Shaping a nanobody against Pedobacter hemoglobin

A phenylalanine on one helix of the target, hemoglobin from Pedobacter, offers its ring to the second binding loop (CDR2) of a 119-residue nanobody. Around it, the site mixes aromatic, aliphatic and charged side chains. Every structure and effect described here is a model's prediction, and none has been checked by experiment.

The target, possibly one domain of the protein: MNLNLKITLPEDFKILCDLFQVTPEEIINKFINRVSFPFYYSRPDGNERWATLFFLNEISEGNPSVQAELPLHEPFMDALAEVVFKHLDIGNKNVEKAELAGRMVMKKWHKHILAERKK

The starting nanobody: QVQLVESGGGLVQAGGSLRLSCTASGRTDRIFEMAWFRQAPGKEREFLATVMARSGAAYYMDSVKGRFTISRDKGKNTVYLQMDSLKPEDTAVYYCTAFLFGGNRFPYWGQGTQVTVSS

Modelled complex:
């Protein structure tokens, strides 16, 4: 889904991008593409987990509503990890197939939480 | 604020077994996953196995699958690594890590426990 977002680029960020010859768009897209539980669990060695961990820490810190909903989320996190790990175990460690399987769990998780919030 | 303490390392002959423990203390109710890594002198830290804290779903790297078993103690935020059929190449410092909701941008690490396998 393409969205039009209005983001003010801080001067320090613009200067860093210019100094190291990357575009702000490129760096922002790299982060957004890595915020993902399917991506996270399909790479258990941890080298590519930084973006999702950043997201989790930022949304959890001092937020009582996130803390209150954790019991609703936990079974889906478990199911997602199990499905992804199983696909990694089946053989050739096809990370992309493991991610796809994880995204199926993400869809069920999303639907369930939205339904719970309507009650 | 989580502290991790590894124990159970030592000297063992090739073919032998060791059981490592890692006990988490502090705000452990936010831990969703625990894992074992190792680092041999002059080498990069190597991921070995991971386990989901509540469900027990686990994943193993091929180098240890069938020889090592990761498990957890329900109700005591403790994870174990049972290491069987040990080889001299298993000699390393073994580290436990934990992944949490909130409070930190990176996983917590323990101080490590030395495992030495003699030929």
């Amino acid at each position: 889904m393409n969205l039009n977002l209005k983001i003010t680029l801080p001067e320090d960020f613009k200067i860093l991008c210019d100094l190291f010859q990357v575009t702000p768009e490129e760096i922002i897209n790299k982060f957004i593409n890595r915020v993902s539980f399917p991506f996270y669990y399909s790479r258990p060695d941890g080298n590519e987990r930084w973006a999702t961990l950043f997201f989790l820490n930022e949304i959890s810190e001092g937020n009582p509503s996130v803390q209150a909903e954790l019991p609703l989320h936990e079974p889906f996190m478990d199911a997602l990890a199990e499905v992804v790990f199983k696909h990694l175990d089946i053989g050739n460690k096809n990370v992309e197939k493991a991610e796809l399987a994880g995204r199926m769990v993400m869809k069920k998780w999303h639907k369930h939480i939205l339904a719970e919030r309507k009650k | 604020q989580v502290q991790l303490v590894e124990s159970g390392g030592g000297l063992v002959q090739a073919g032998g077994s060791l059981r490592l423990s890692c006990t988490a203390s502090g705000r452990t109710d936010r831990i969703f996953e625990m894992a074992w890594f190792r680092q041999a002198p002059g080498k990069e830290r190597e991921f070995l196995a991971t386990v989901m804290a509540r469900s027990g779903a686990a994943y193993y790297m091929d180098s240890v699958k069938g020889r090592f078993t990761i498990s957890r103690d329900k109700g005591k935020n403790t994870v174990y690594l049972q290491m069987d059929s040990l080889k001299p190449e298993d000699t390393a410092v073994y580290y436990c890590t934990a992944f949490l909701f909130g409070g930190n941008r990176f996983p917590y690490w323990g101080q490590g426990t030395q495992v030495t396998v003699s030929s």

Residues are numbered sequentially along each chain, not by an antibody scheme, making that phenylalanine the target's F85. All substitutions are in the binder. Each trial is built on and compared with the template, the best design so far.

1. What does Y59Q do in CDR2? The variant is predicted to bind far worse. The binder's Y59 rests against target P44, F85, L88 and D89 and hydrogen-bonds to K93, whereas the variant has no reliable pose. Glutamine can form hydrogen bonds too, so the broad ring is probably what it cannot replace.

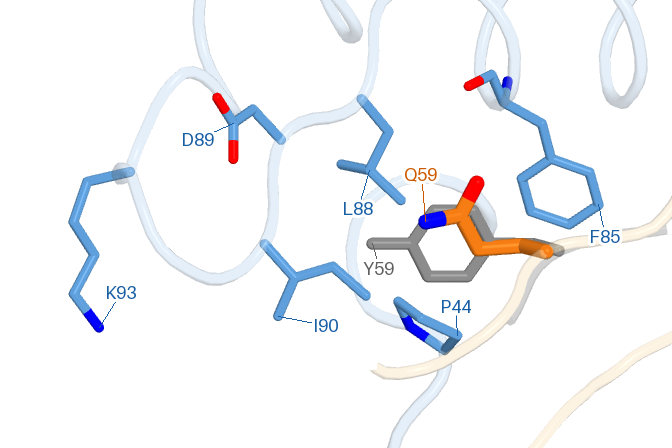
Y59Q beside target P44, F85, L88, D89 and K93, with the old side chain gray, the new one orange and the target's residues blue. Only one of the repeated predictions is pictured each time, with dashes for its possible hydrogen bonds; the text counts only contacts that most of the models share.

2. How does S55P+Y59V fare? It is predicted to impair binding. In the template, CDR2's S55 touches target D78 and Y59 covers the patch around F85, but the variant cannot be placed with confidence. Valine is hydrophobic yet short and has no hydroxyl, while proline restricts the backbone; either could be responsible.

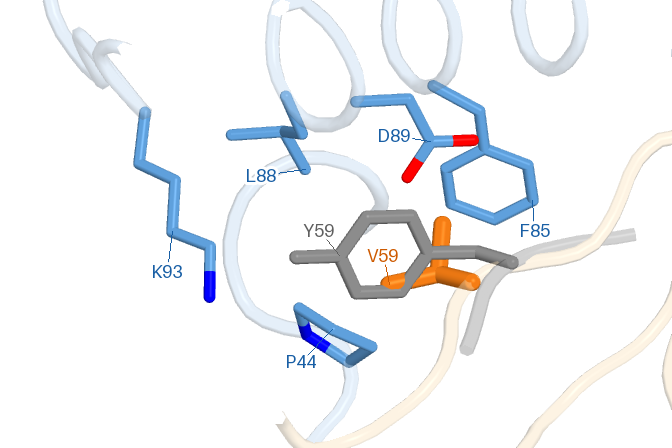
Y59V with target P44, F85, L88, D89 and K93.

3. What follows from E33S+Y59R? Much worse binding is predicted, with an uncertain pose. E33, in CDR1, hydrogen-bonds to target Y40 and forms a salt bridge with R49, a charge pairing serine cannot make. Arginine at 59 also replaces the ring with a positive charge near target K93, which may compound the loss.

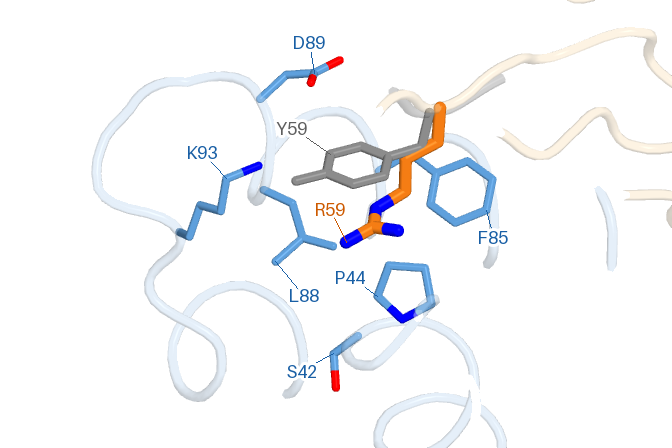
Y59R near target P44, F85, L88 and K93, with the variant laid onto the earlier design's pose.

4. What comes of R30Y+R54Y? Predicted binding is about the same, and the template stays. In CDR1, Y30 trades a hydrogen bond to target Q67 for packing against Q67 and L70. In CDR2, Y54 extends the arginine's contact with target E74 to P75 and D78, and the backbone at 54 and 55 hydrogen-bonds to D78. Added contacts need not bring a net gain.

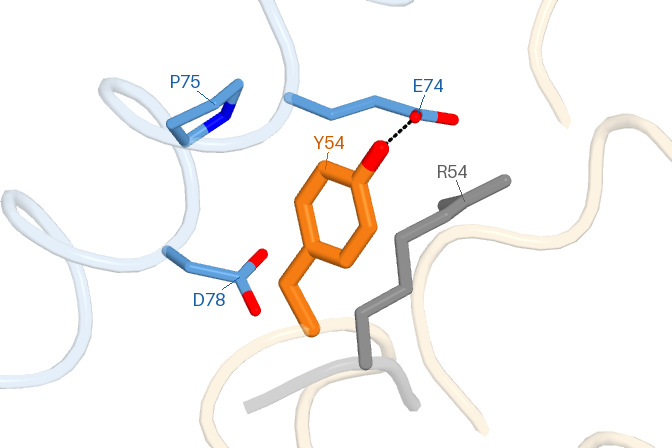
R54Y alongside target E74, P75 and D78.

5. Where does R30V+F101L lead? The pair is predicted to bind worse, and no dependable pose emerges. Valine cannot repeat R30's hydrogen bond to target Q67. Leucine may fill less of the hydrophobic patch of target L56, L70 and M77, where CDR3's F101 sits. The two effects cannot be separated here.

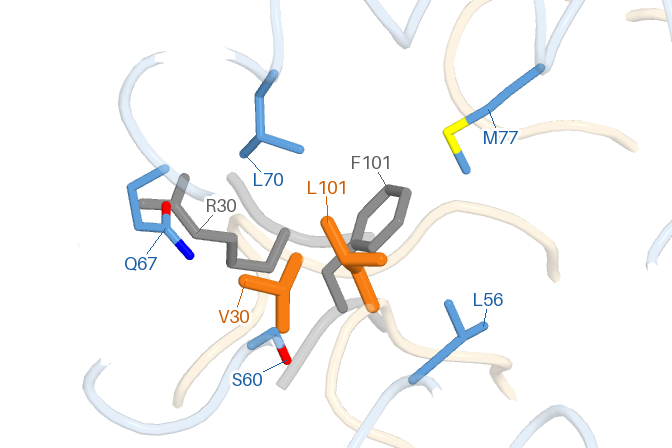
R30V+F101L with target L56, Q67, L70 and M77.

6. What happens with M52Q in CDR2? It is predicted to improve binding and becomes the template. Methionine packs against target Y41 and A81; glutamine keeps those contacts and adds hydrogen bonds to Y41 and D78. An amide of similar length apparently suits a spot flanked by a hydroxyl and a carboxylate.

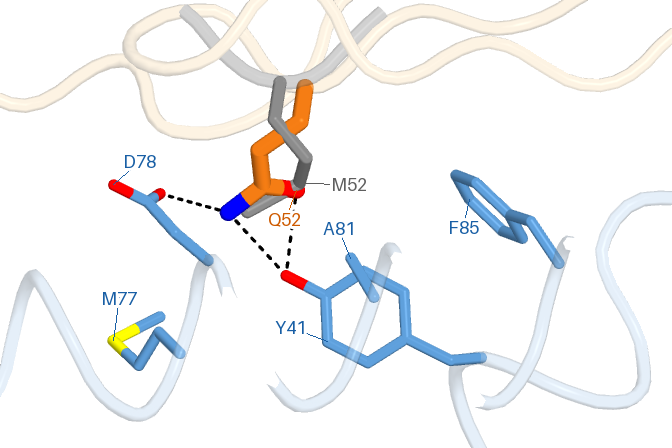
M52Q among target Y41, D78 and A81.

7. What is the effect of F99L in CDR3? The prediction is for worse binding. Leucine still meets target L53, but the binder's F32 loses target Y41 and L56, and R30 loses its bond to Q67. Despite a new salt bridge from binder R54 to target E74, this suggests that the ring at 99 helps seat CDR1.

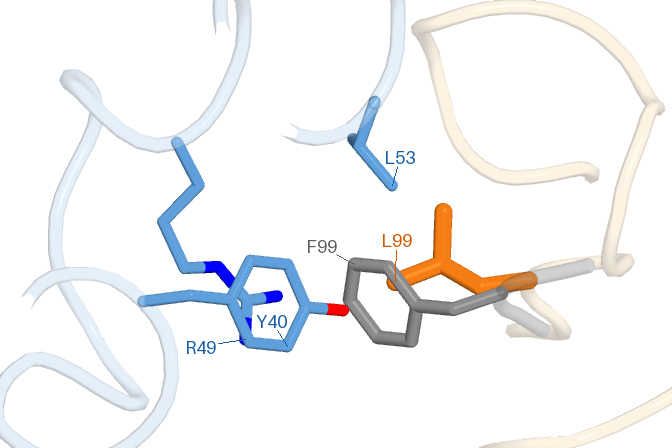
F99L near target Y40, R49 and L53.

8. How does the design respond to F32Q+R54K? It is predicted to bind worse. CDR1's F32 lies against target Y40, Y41, L53, L56 and M77; glutamine keeps only M77 and hydrogen-bonds to E74. Lysine moves the salt bridge at 54 from target D78 to E74. The binder's E33 and Q52 also lose their bonds to the target tyrosines, plausibly because the ring supported them.

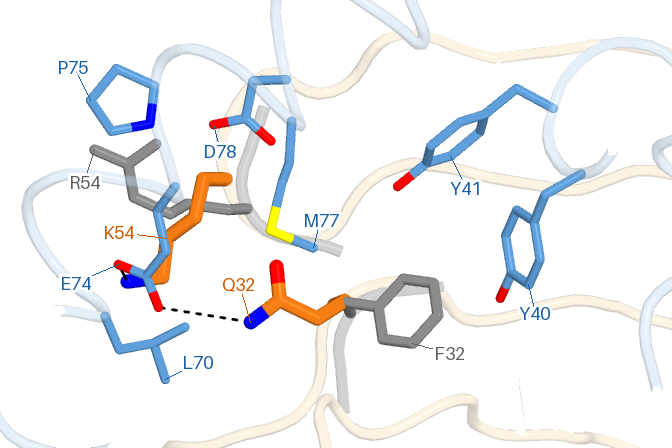
F32Q+R54K with target Y40, Y41, E74, M77 and D78.

9. What does F101Y change? This single substitution is predicted to impair binding severely. Phenylalanine nestles among target L56, S60, V66, L70 and M77, but tyrosine retains only M77, and the binder's R30 and F32 lose contacts too. The largely nonpolar patch probably lacks room or a partner for the hydroxyl.

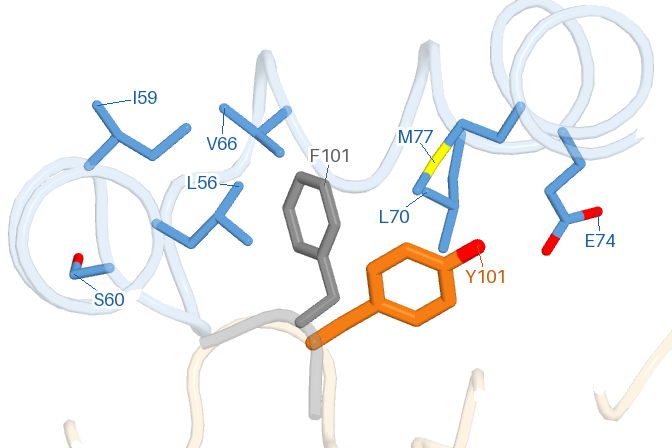
F101Y amid target L56, S60, V66, L70 and M77.

10. What results from A53G+A57I in CDR2? The pair is predicted to bind better and is carried forward. A57 touches only target E82, while isoleucine also reaches D78 and F85. Position 53 goes from no stable contact to grazing D78. Fuller coverage of the helix may outweigh the loss of binder R54's contacts, though glycine's flexibility could also contribute.

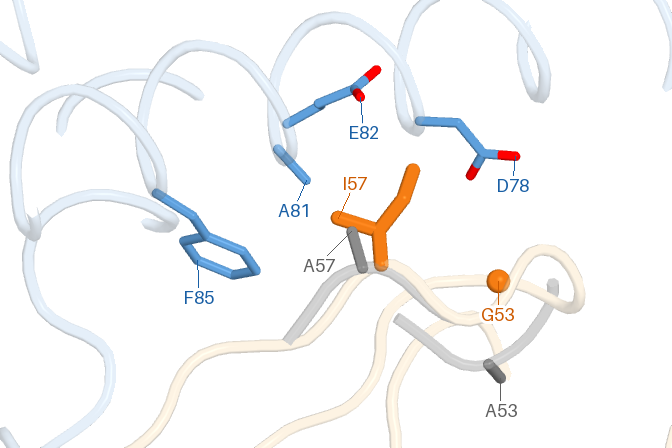
A53G+A57I against target D78, A81, E82 and F85.

11. How does R105S+F106Q in CDR3 turn out? Better binding is predicted, making this the new template. Serine keeps the arginine's contact with target F54 but gives up N57 and a salt bridge to E58. Position 106 only brushes target L53 before and after. These contacts do not explain the gain.

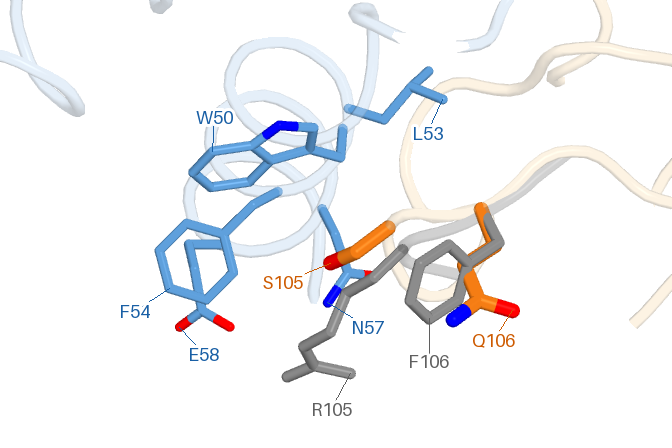
R105S+F106Q near target L53, F54, N57 and E58.

12. What about G102V+N104Y, also in CDR3? Together they are predicted to impair binding. Like the residues they replace, valine only skims the target around L56 and S60, and tyrosine only skims N57. Binder Q106 gains target L53 and N57, but S105 loses F54 and D29 loses Q67. The added bulk may shift the loop without finding a snug fit.

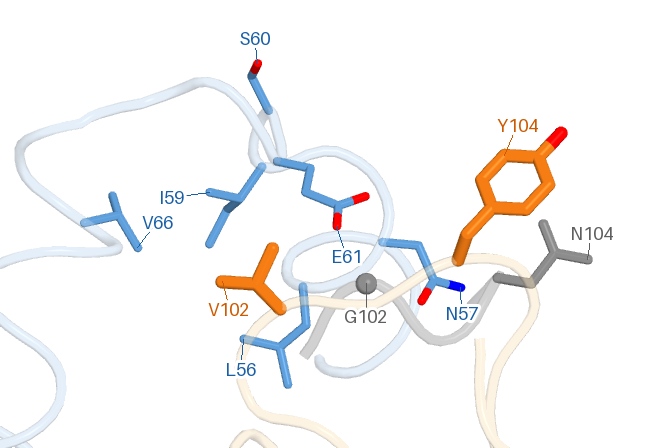
G102V+N104Y beside target L56, N57, S60 and V66.

13. What does E33R+Q52W bring? The variant is predicted to bind far worse and has no trustworthy pose. Arginine puts a like charge where E33 pairs with target R49. Tryptophan is much bulkier than Q52 and unlikely to reproduce its hydrogen bonds to target Y41 and D78. Either substitution could be disruptive.

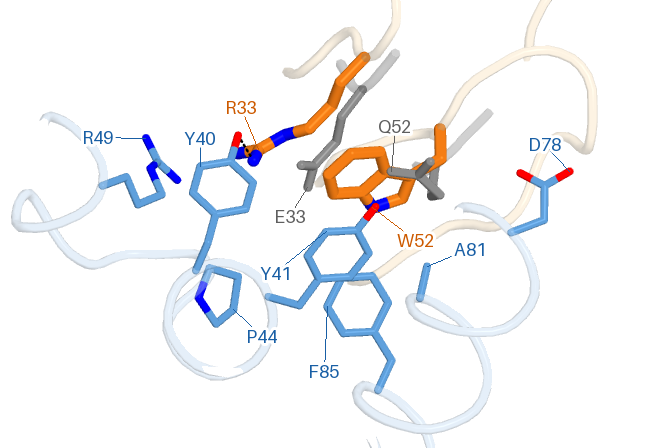
E33R+Q52W with target Y40, Y41, R49 and D78.

14. How does D29T+I57K compare? A large drop in binding is predicted. Lysine forms a salt bridge with target E82 but abandons the isoleucine's packing on D78 and F85. In CDR1, threonine loses D29's hydrogen bond to target Q67, and R30's goes as well. The new charge pair seems a poor exchange for these losses.

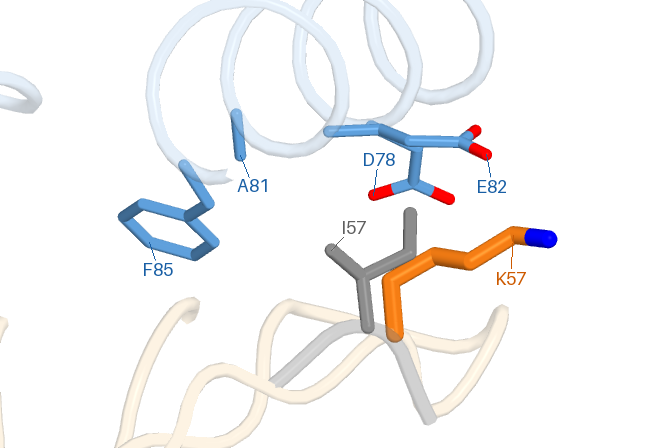
I57K near target D78, E82 and F85.

15. What happens under E33D+T50V+P107V? These are predicted to impair binding greatly, leaving the pose unresolved. Aspartate keeps E33's charge but may fall short of target Y40 and R49. Valine removes the hydroxyl of CDR2's T50, which lies against target F85, and CDR3 loses a rigid proline that scarcely meets L53. No one substitution can be singled out.

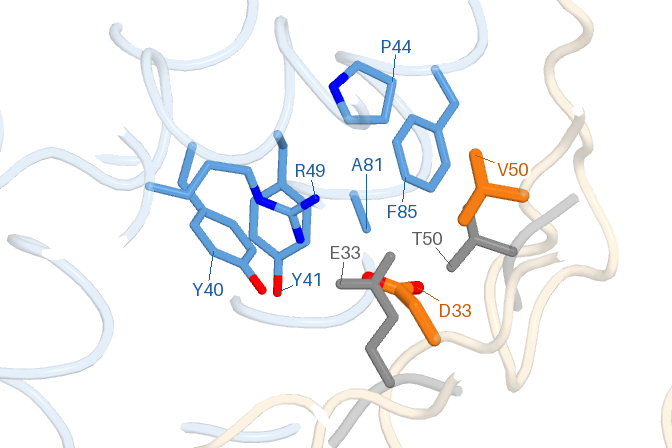
E33D+T50V with target Y40, R49 and F85.

16. What is the result of R30G+F99Y+N104G? The combination is predicted to improve binding and becomes the template. Y99 preserves the phenylalanine's packing on target Y40 and L53, and G104 turns a faint contact with N57 into a backbone hydrogen bond. Binder positions 29 and 30 lose their bonds to target Q67, which appear dispensable here. Glycine may let CDR3 settle closer, but its share of the gain is unknown.

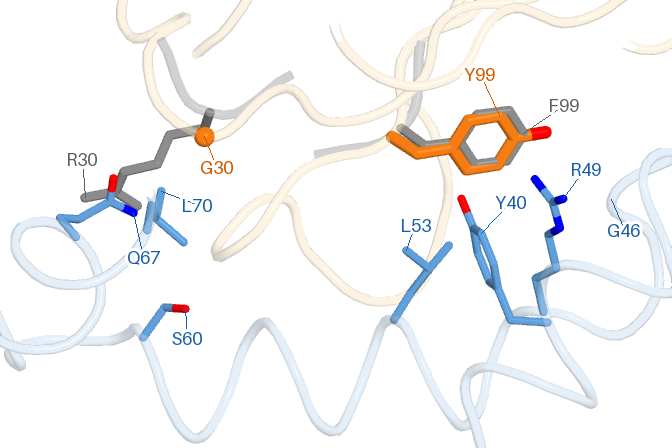
R30G+F99Y near target Y40, L53, Q67 and L70.

17. How does E33V+F101L perform? It is predicted to bind much worse. Valine touches target Y41 but forfeits the hydrogen bond to Y40 and the salt bridge to R49. Leucine keeps target L70 while losing L56 and M77. The binder's distant Y59 also loses its bond to K93, suggesting that the whole interface shifts.

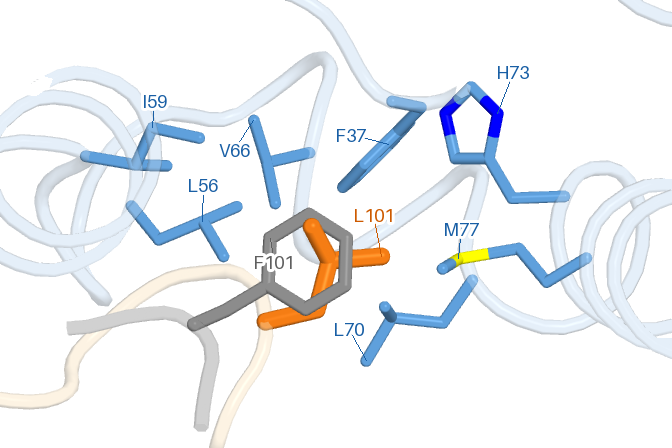
F101L among target L56, L70 and M77.

18. What comes of Y59Q+S105Y? Far worse binding is predicted. Y105 keeps target F54, adds N57 and hydrogen-bonds to E58, but Q59 retains only F85 of the tyrosine's partners. The binder's Q52 and I57 lose contacts with target D78 too. Since Y59Q alone is similarly damaging in trial 1, it is the likelier cause.

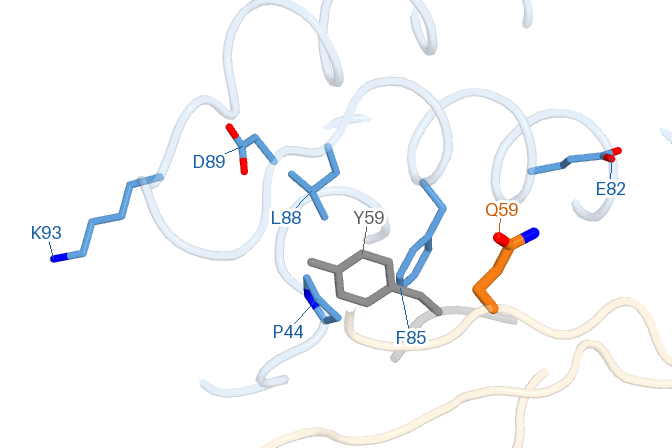
Y59Q with target P44, F85, L88, D89 and K93.

The best design comes from trial 16 and carries R30G+M52Q+A53G+A57I+F99Y+N104G+R105S+F106Q. It is predicted to bind far better than the starting nanobody, with a confidently modelled interface.

Its sequence: QVQLVESGGGLVQAGGSLRLSCTASGRTDGIFEMAWFRQAPGKEREFLATVQGRSGIAYYMDSVKGRFTISRDKGKNTVYLQMDSLKPEDTAVYYCTAYLFGGGSQPYWGQGTQVTVSS

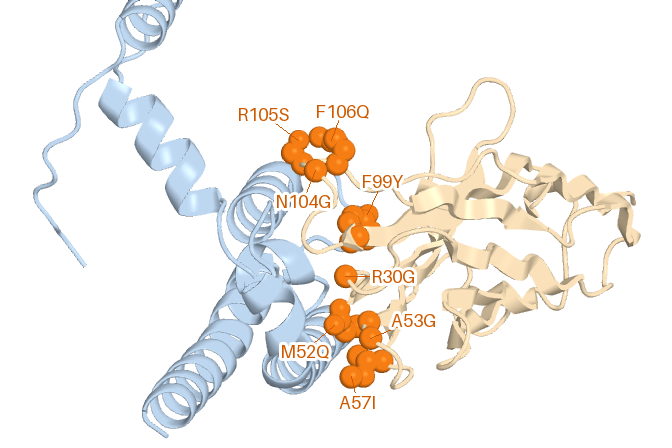
The final complex, with the target pale blue, the binder pale orange and side chains that differ from the start as orange spheres.

So what does this target want from a binder? The predictions favor aromatic rings at four binder positions: tyrosine at 59 over target P44, F85 and L88; phenylalanine at 101 against L56, L70 and M77; phenylalanine at 32 beside Y40 and Y41; and tyrosine or phenylalanine at 99 against L53.

They also favor well-matched polar groups, with binder E33 facing target Y40 and R49, and binder Q52 linking Y41 and D78. In the framework, binder D62 and K65 pair with target K93 and D89, and F37 and F47 meet the loop at D45, though no trial tests them. Isoleucine at binder position 57 and small residues at 30, 53, 104 and 105 belong to favored combinations, without individual proof.

The clearest things to avoid, each predicted to impair binding alone, are glutamine at binder position 59, leucine at 99 and tyrosine at 101. Every variant that replaces E33 is also predicted to bind far worse, though always alongside other substitutions. In these models, a new salt bridge or hydrogen bond does not make up for losing a well-seated ring.